Student: A methionine on a helix, with acidic residues nearby, marks this site on a DUF2750 domain-containing protein from Chitinophaga. Our binder is a nanobody, numbered sequentially along its chain.

Target: MISEKEINALINQDANIRFEYTVKRIADFELVWVIEKAEKFILLGDNFGNYIFPIWPFKEFAEIFCVGEYADCRVSSIPLDEFLEVDIPHFREQGFKMSLFPLSTGKGGVVDIEMFLGVLGEELDKY

Starting nanobody: QVQLVESGGGLVQPGRSLRLSCAASGYTLGGALVAWYRQAPGKQRELVASISSRGVIYYADSVKGRFTISRDNGKNTVYLQMNSLKPEDTAVYYCNVPLEDYWGQGTQVTVSS

Folding the sequences together gives this model.
Amino acid sequence: MISEKEINALINQDANIRFEYTVKRIADFELVWVIEKAEKFILLGDNFGNYIFPIWPFKEFAEIFCVGEYADCRVSSIPLDEFLEVDIPHFREQGFKMSLFPLSTGKGGVVDIEMFLGVLGEELDKY
Amino acid sequence: QVQLVESGGGLVQPGRSLRLSCAASGYTLGGALVAWYRQAPGKQRELVASISSRGVIYYADSVKGRFTISRDNGKNTVYLQMNSLKPEDTAVYYCNVPLEDYWGQGTQVTVSS
């Protein structure tokens, strides 16, 4: 659980800071937060036909995203080891990209899976 | 306004080297994840290499051992040193800041005998 002070501090940071924060928190807590509708993970899309899998470091941040067309979504978590062993291989096969800590205002960057895994792997190796 | 400008592309024979540069204005690259992508004719754009703000580096398997990404924060520039070039490396190479969705206009690299 994170404080309201930390929430406010992070939602006002740029996407590079939110990315690094997300990697650190996922490595530390070993949970990935996602959104679902009708028991299926929600993907974001872009105007070029790419599907983008969004993740968040904490439940509260994913809940903040769930407004407008995503108001019906449910927030859930995936253990990090399951995410890496089951979901990531599937995302590679499907050609998905990832977004870490997207905001409902549309501010959020998209990365290739390999960029995410590289930075996460380095964070995990610190222990 | 933010601009990313690639340079260093050209026509070279197989086995030769090129060094690409990506210089930024209006944005500081040192705090950002920066990537090189390439797109060959008729193919999808593919990730070549990336370097994080902390220096974590990724290379695609097709270029590992031949290409080196680096950063000079004093010049606000990211480089791609491309050694042992092959015809398969022919593409337009793009500099990108993925988390801000900034793209350069690209520089052509052609490897042909």
């Amino acid at each position: 659980m994170i404080s309201e002070k930390e929430i406010n501090a992070l939602i006002n940071q740029d996407a590079n800071i939110r990315f690094e924060y997300t990697v650190k928190r996922i490595a530390d807590f070993e949970l990935v937060w996602v959104i679902e509708k009708a028991e299926k993970f929600i993907l974001l899309g872009d105007n070029f036909g790419n599907y983008i899998f969004p993740i968040w470091p904490f439940k509260e941040f994913a809940e903040i995203f769930c407004v407008g067309e995503y108001a019906d979504c449910r927030v859930s978590s995936i253990p990090l080891d399951e995410f890496l062993e089951v979901d990531i291989p599937h995302f590679r096969e499907q050609g998905f990209k990832m977004s870490l800590f997207p905001l409902s205002t549309g501010k959020g960057g998209v990365v290739d899976i390999e960029m995410f895994l590289g930075v996460l792997g380095e964070e995990l190796d610190k222990y | 306004q933010v601009q990313l400008v690639e340079s260093g592309g050209g026509l070279v024979q197989p086995g030769r080297s090129l060094r690409l540069s990506c210089a930024a204005s209006g944005y500081t690259l040192g705090g950002a994840l920066v990537a090189w992508y390439r797109q060959a004719p008729g193919k999808q754009r593919e990730l070549v290499a990336s370097i994080s703000s902390r220096g974590v580096i990724y290379y695609a398997d097709s270029v590992k051992g031949r290409f080196t990404i680096s950063r000079d924060n004093g010049k606000n520039t990211v480089y791609l040193q491309m050694n042992s070039l092959k015809p398969e490396d022919t593409a337009v190479y793009y500099c990108n800041v993925p988390l801000e969705d900034y793209w350069g206009q690209g520089t052509q690299v052609t490897v042909s005998s």

How do they meet?

Tutor: Every structure and binding effect here is computed rather than measured. The target's Met115 is surrounded by the binder's Leu33, Tyr37, Leu47, Ser50 and Pro98. The binder's Leu99 lies against the target's Ala15, Asn16, Phe19, Gly109 and Val111. Substitutions always name binder positions.

Student: What do S52M and Y58R do in CDR2?

Tutor: Predicted binding is much weaker. Ser52 grazed the target's Glu20 and Val119, and Tyr58 rested against its Glu114. Arginine might seem to suit glutamate, but the model finds no reliable placement, so contacts cannot explain the loss.

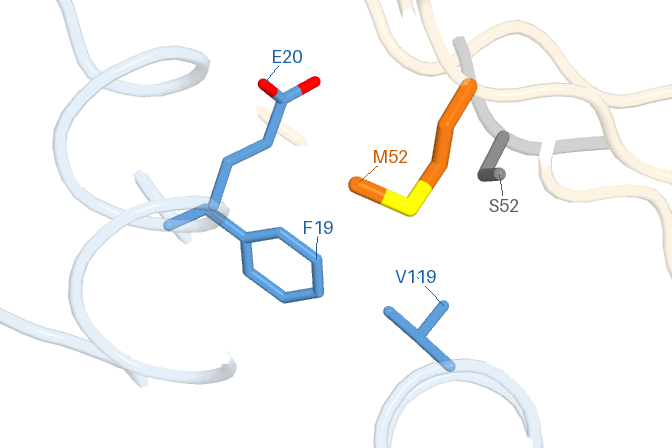
S52M near the target's Phe19, Glu20 and Val119, with the old side chain gray, the new orange and target residues blue. Here and below, any dashes link polar atoms that lie close in one sampled model; the description keeps to bonds found in a majority of the models.

Student: And L33V in CDR1 with V56Q in CDR2?

Tutor: That design is far less likely to bind, by the model, and its position is uncertain. Leu33 covered the target's Met115, and Val56 its Gly118, Val119 and Glu122. Shortening one and making the other polar may erode hydrophobic contact.

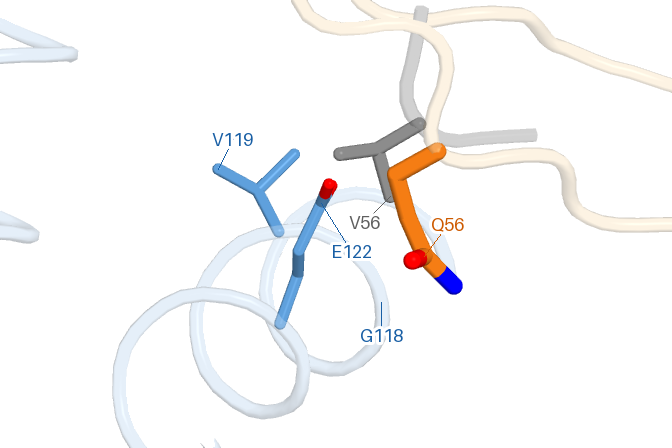
V56Q beside the target's Gly118, Val119 and Glu122.

Student: What about L33F, Y58F and P98A?

Tutor: They weaken predicted binding greatly. Phe33 reaches more of the target, adding Phe19, Val111 and Val119, while Phe58 stays against Glu114. Ala98 trades Met115 for a backbone hydrogen bond to the target's Val110. The binder's Leu47 and Ser50 also leave Met115, so uncovering it may outweigh the gains.

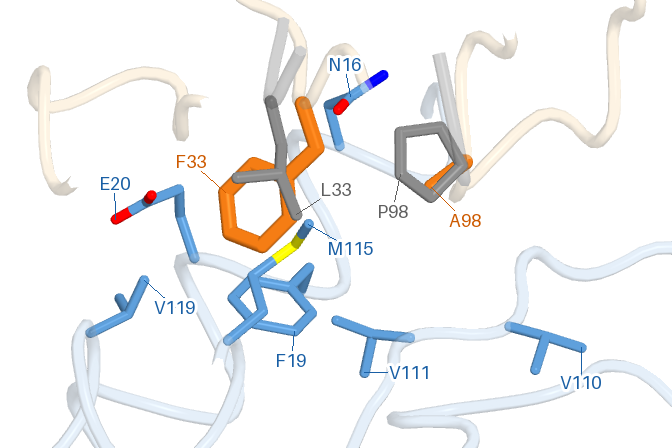
L33F and P98A amid the target's Asn16, Phe19, Val110, Val111 and Met115.

Student: Next come S52I, V56Y and P98E.

Tutor: The model makes binding much less likely and settles on no arrangement. Bulk increases near the target's Val119, and a charge replaces the proline that touched its Met115. Either could be costly.

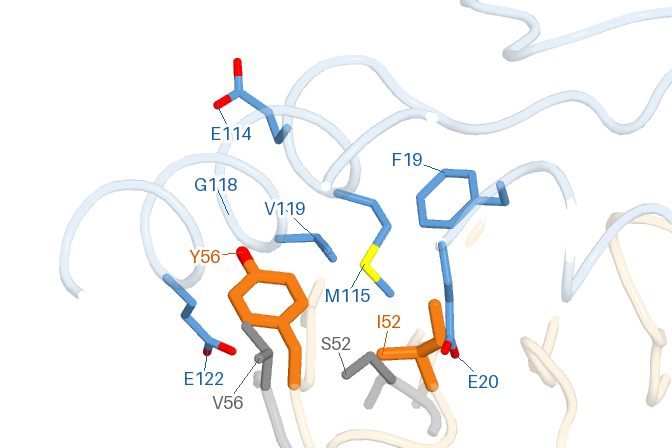
V56Y and S52I near the target's Glu20, Gly118, Val119 and Glu122.

Student: How do Y27I, R54H and Y58P fare?

Tutor: Predicted binding falls sharply, with no trustworthy complex. Tyr27 hydrogen-bonded to the target's Asn16, and Arg54 formed salt bridges with its Glu20 and Glu123. Proline at 58 also removes a backbone donor and might distort the nanobody's strand.

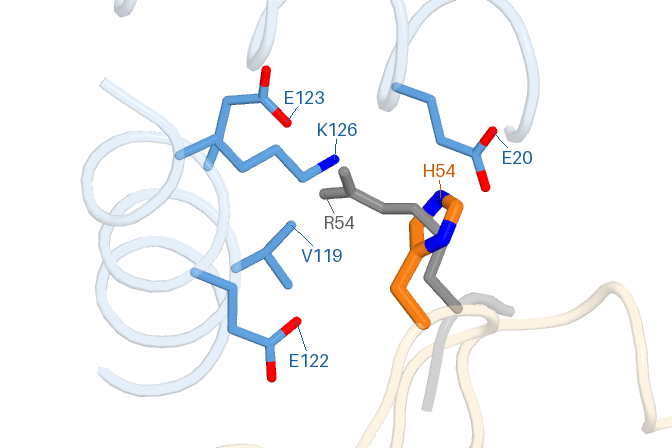
R54H near the target's Glu20, Glu123 and Lys126.

Student: And S53D, R54L and L99F?

Tutor: Binding is far less likely, by the model, and the geometry is unresolved. Ser53 sat near the target's Glu20, which could repel aspartate. Phenylalanine might also crowd Leu99's space beside the target's Phe19 and Val111.

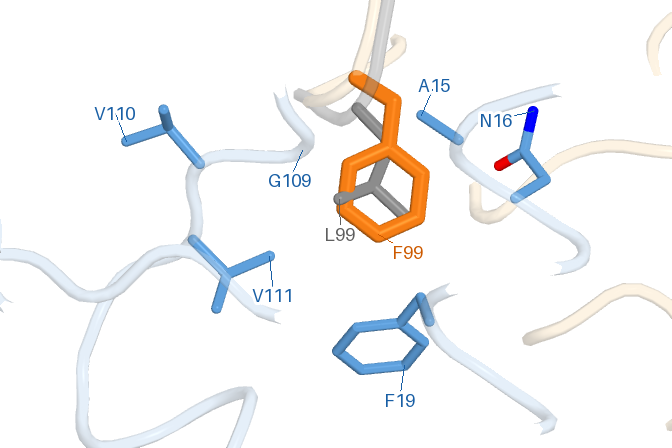
L99F beside the target's Ala15, Asn16, Phe19 and Val111.

Student: What follows from S52N with E100P in CDR3?

Tutor: Predicted binding is stronger, and this becomes the incumbent. Where serine hardly reached, Asn52 hydrogen-bonds to the target's Glu20 and rests against its Val119. Pro100 makes no lasting contact but removes a negative charge near the target's Asp14. Leu99 also gains a backbone hydrogen bond to the target's Asn16. Either substitution could be responsible.

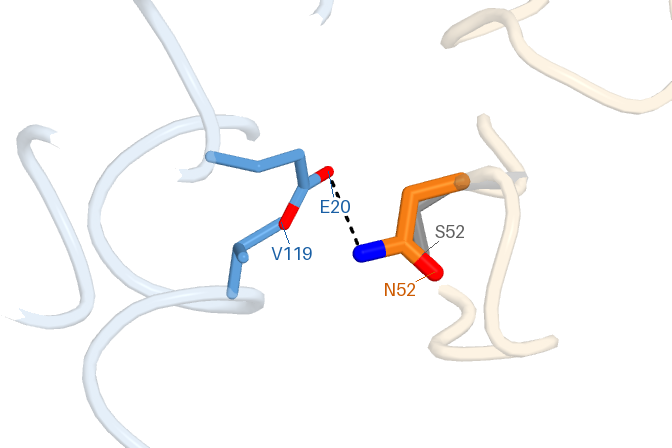
S52N with the target's Glu20 and Val119.

Student: On that incumbent, what do A32G and V56S give?

Tutor: Much weaker predicted binding, without a dependable placement. Ala32 skimmed the target's Asn16, and Val56 leaned on its Glu122. Glycine may loosen CDR1, while serine offers less nonpolar surface.

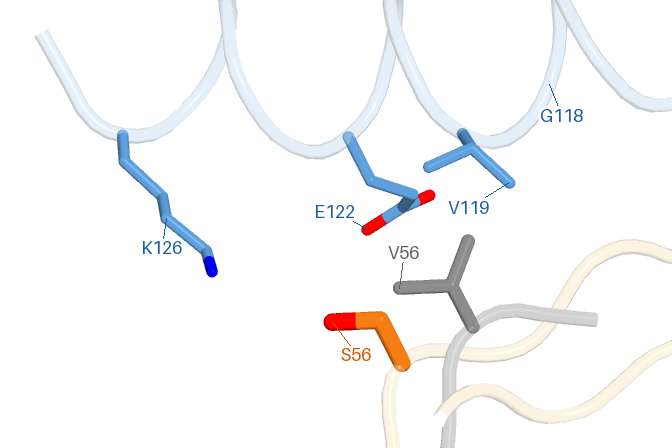
V56S near the target's Gly118, Val119, Glu122 and Lys126.

Student: Then A32S, P98T and L99Y?

Tutor: The model rates this far less likely to bind and cannot place it firmly. Pro98 and Leu99 met largely nonpolar target surface, including Met115 and Phe19, which may accommodate added hydroxyls or a large ring poorly.

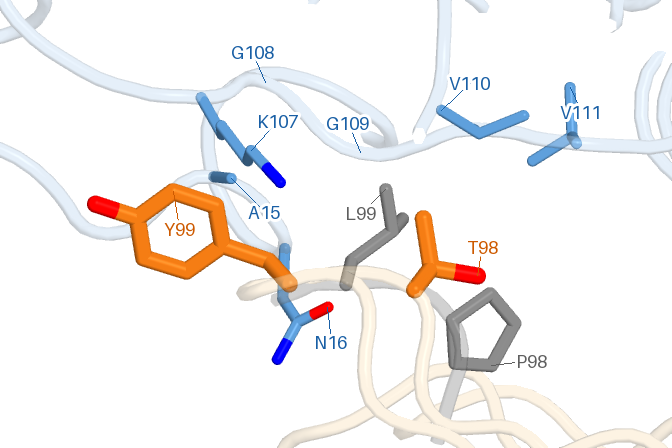
L99Y and P98T near the target's Ala15, Asn16, Gly109 and Val111.

Student: What of Y27H, A32Q and R54Y?

Tutor: Predicted binding drops steeply. Both CDR1 positions bordered the target's Asn16, and tyrosine cannot keep Arg54's salt bridges. With no credible complex, the cause stays open.

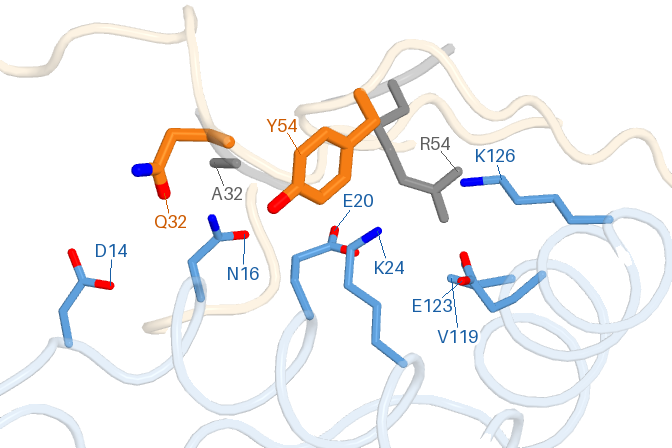
R54Y and A32Q near the target's Asn16, Glu20, Lys24 and Glu123.

Student: And Y58H with P98T?

Tutor: The pair is much less likely to bind, by the model. His58 leaves the target's Glu114 and hydrogen-bonds to its Gly118 backbone, while Thr98 shifts from Met115 to Val111. The binder's Tyr37 also loses Met115, and Tyr27 and Leu33 lose their hydrogen bonds to Asn16. New bonds elsewhere apparently fail to compensate.

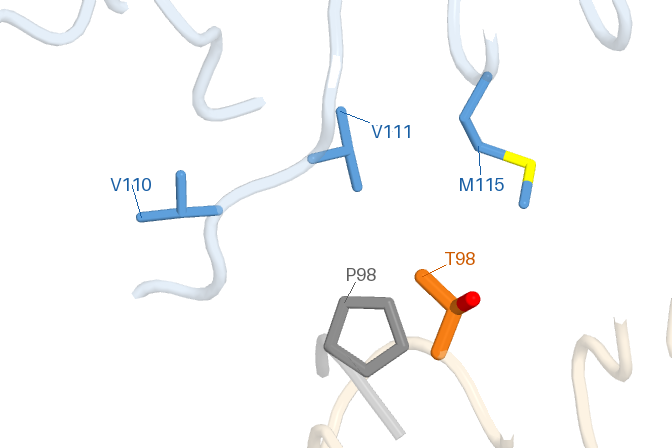
P98T beside the target's Val110, Val111 and Met115.

Student: How does the round with S50R, Y58L and L99I go?

Tutor: Predicted binding is far weaker, and no pose is convincing. Little Ser50 sat against the target's Met115, where a long, charged arginine may not fit, though the other substitutions could contribute.

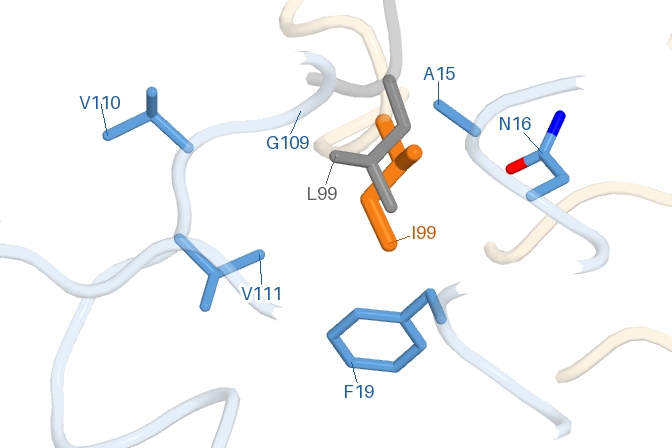
L99I near the target's Ala15, Asn16, Phe19 and Val111.

Student: What about Y27F and R54W?

Tutor: By the model, binding becomes much less likely. Lacking the hydroxyl, Phe27 only brushes the target's Asn16. Trp54 lies against its Glu20 and Lys24 without salt bridges, and the binder's Ser53 takes over hydrogen bonding to Glu20 from Asn52. These shifts do not clearly explain so large a loss.

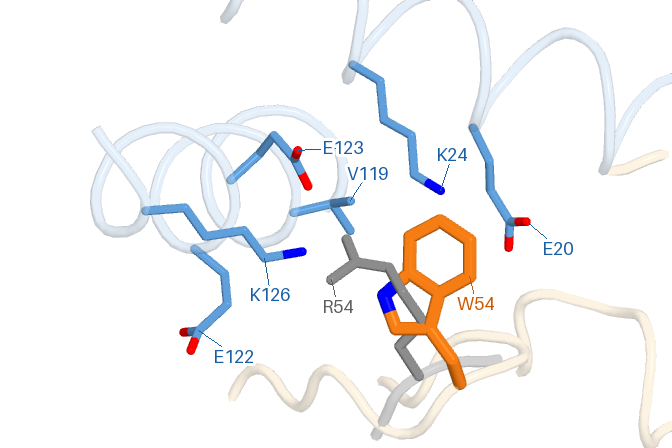
R54W among the target's Glu20, Lys24, Glu123 and Lys126.

Student: And R54L, V56L and L99I?

Tutor: They strengthen predicted binding, and all three join the incumbent. Leu54 gives up the salt bridges, only skimming the target's Glu20 and Lys24, but removes a positive charge near its Lys126. Leu56 keeps contact with Glu122, and Ile99 preserves leucine's contacts. The binder's Ser53 now hydrogen-bonds to Glu20 through backbone and side chain, while Asn52 and Tyr27 lose their hydrogen bonds. No substitution earns sole credit, but R54L and L99I appeared in earlier losses, so their companions evidently matter.

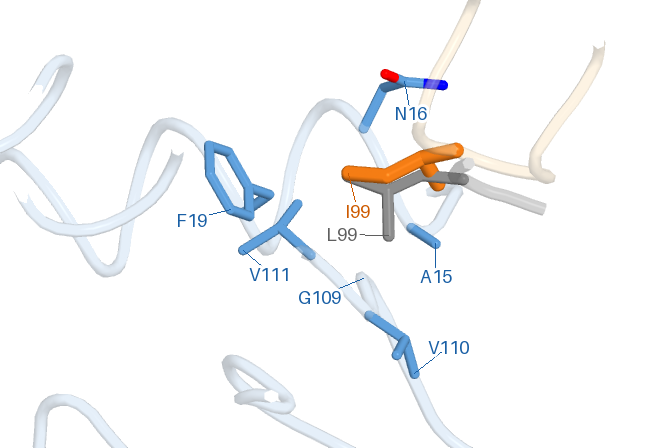
L99I beside the target's Ala15, Asn16, Phe19, Gly109 and Val111.

Student: From there, what do I57D and Y58L do?

Tutor: Predicted binding weakens greatly. Ile57 grazed the target's Glu122, whereas Asp57 holds no contact. Leu58 keeps the Gly118 and Glu122 contacts that Tyr58 now makes, adding Val119. Charge repulsion or the missing ring might be responsible, but the contacts leave it unclear.

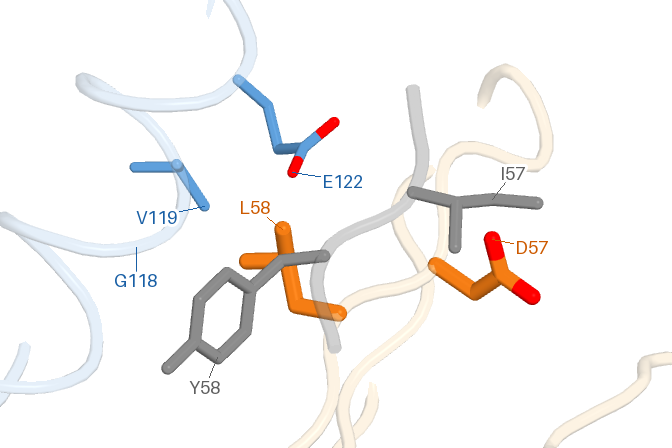
Y58L and I57D near the target's Gly118, Val119 and Glu122.

Student: And S53L with L56Y?

Tutor: This is less likely to bind, by the model. Leu53 touches the target's Glu20 without serine's hydrogen bonds, though Asn52 regains its own. Tyr56 moves from the target's Glu122 to Lys126. A small donor probably suits Glu20 better, but the two effects are inseparable.

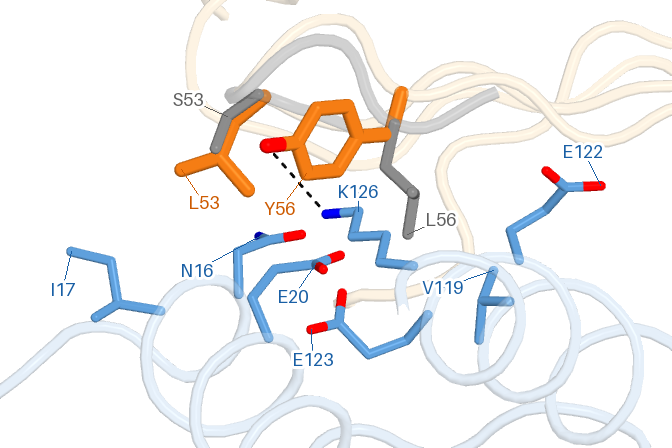
L56Y and S53L near the target's Glu20, Glu122 and Lys126.

Student: Which design comes out best?

Tutor: The one carrying S52N, R54L, V56L, L99I and E100P, with stronger predicted binding than the start and a confidently modelled interface.

Final nanobody: QVQLVESGGGLVQPGRSLRLSCAASGYTLGGALVAWYRQAPGKQRELVASINSLGLIYYADSVKGRFTISRDNGKNTVYLQMNSLKPEDTAVYYCNVPIPDYWGQGTQVTVSS

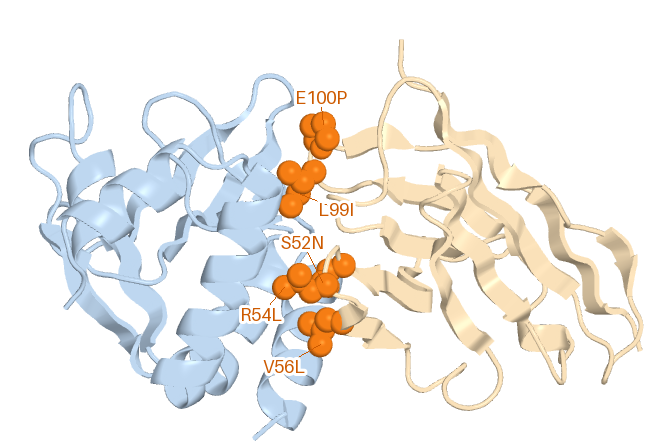
The final complex, with the target pale blue, the binder pale orange and side chains differing from the start as orange spheres.

Student: So what does this target want?

Tutor: The predictions favor keeping its Met115 enclosed by the binder's Leu33, Leu47 and small Ser50, with Tyr37 hydrogen-bonding to its Asp112. They favor a branched aliphatic residue at binder position 99 against Phe19 and Val111, and backbone hydrogen bonds from 33 and 99 to Asn16. The target's Glu20 suits small, neutral polar partners at 52 and 53, while its Gly118 and Glu122 stretch suits Tyr58 and an aliphatic residue at 56. Salt bridges from 54 appear dispensable.

The predictions discourage acids near the target's acidic residues, aromatic rings at 54, 56 or 99, and replacing Tyr58 or Pro98. Every round combines substitutions, so each preference remains an inference.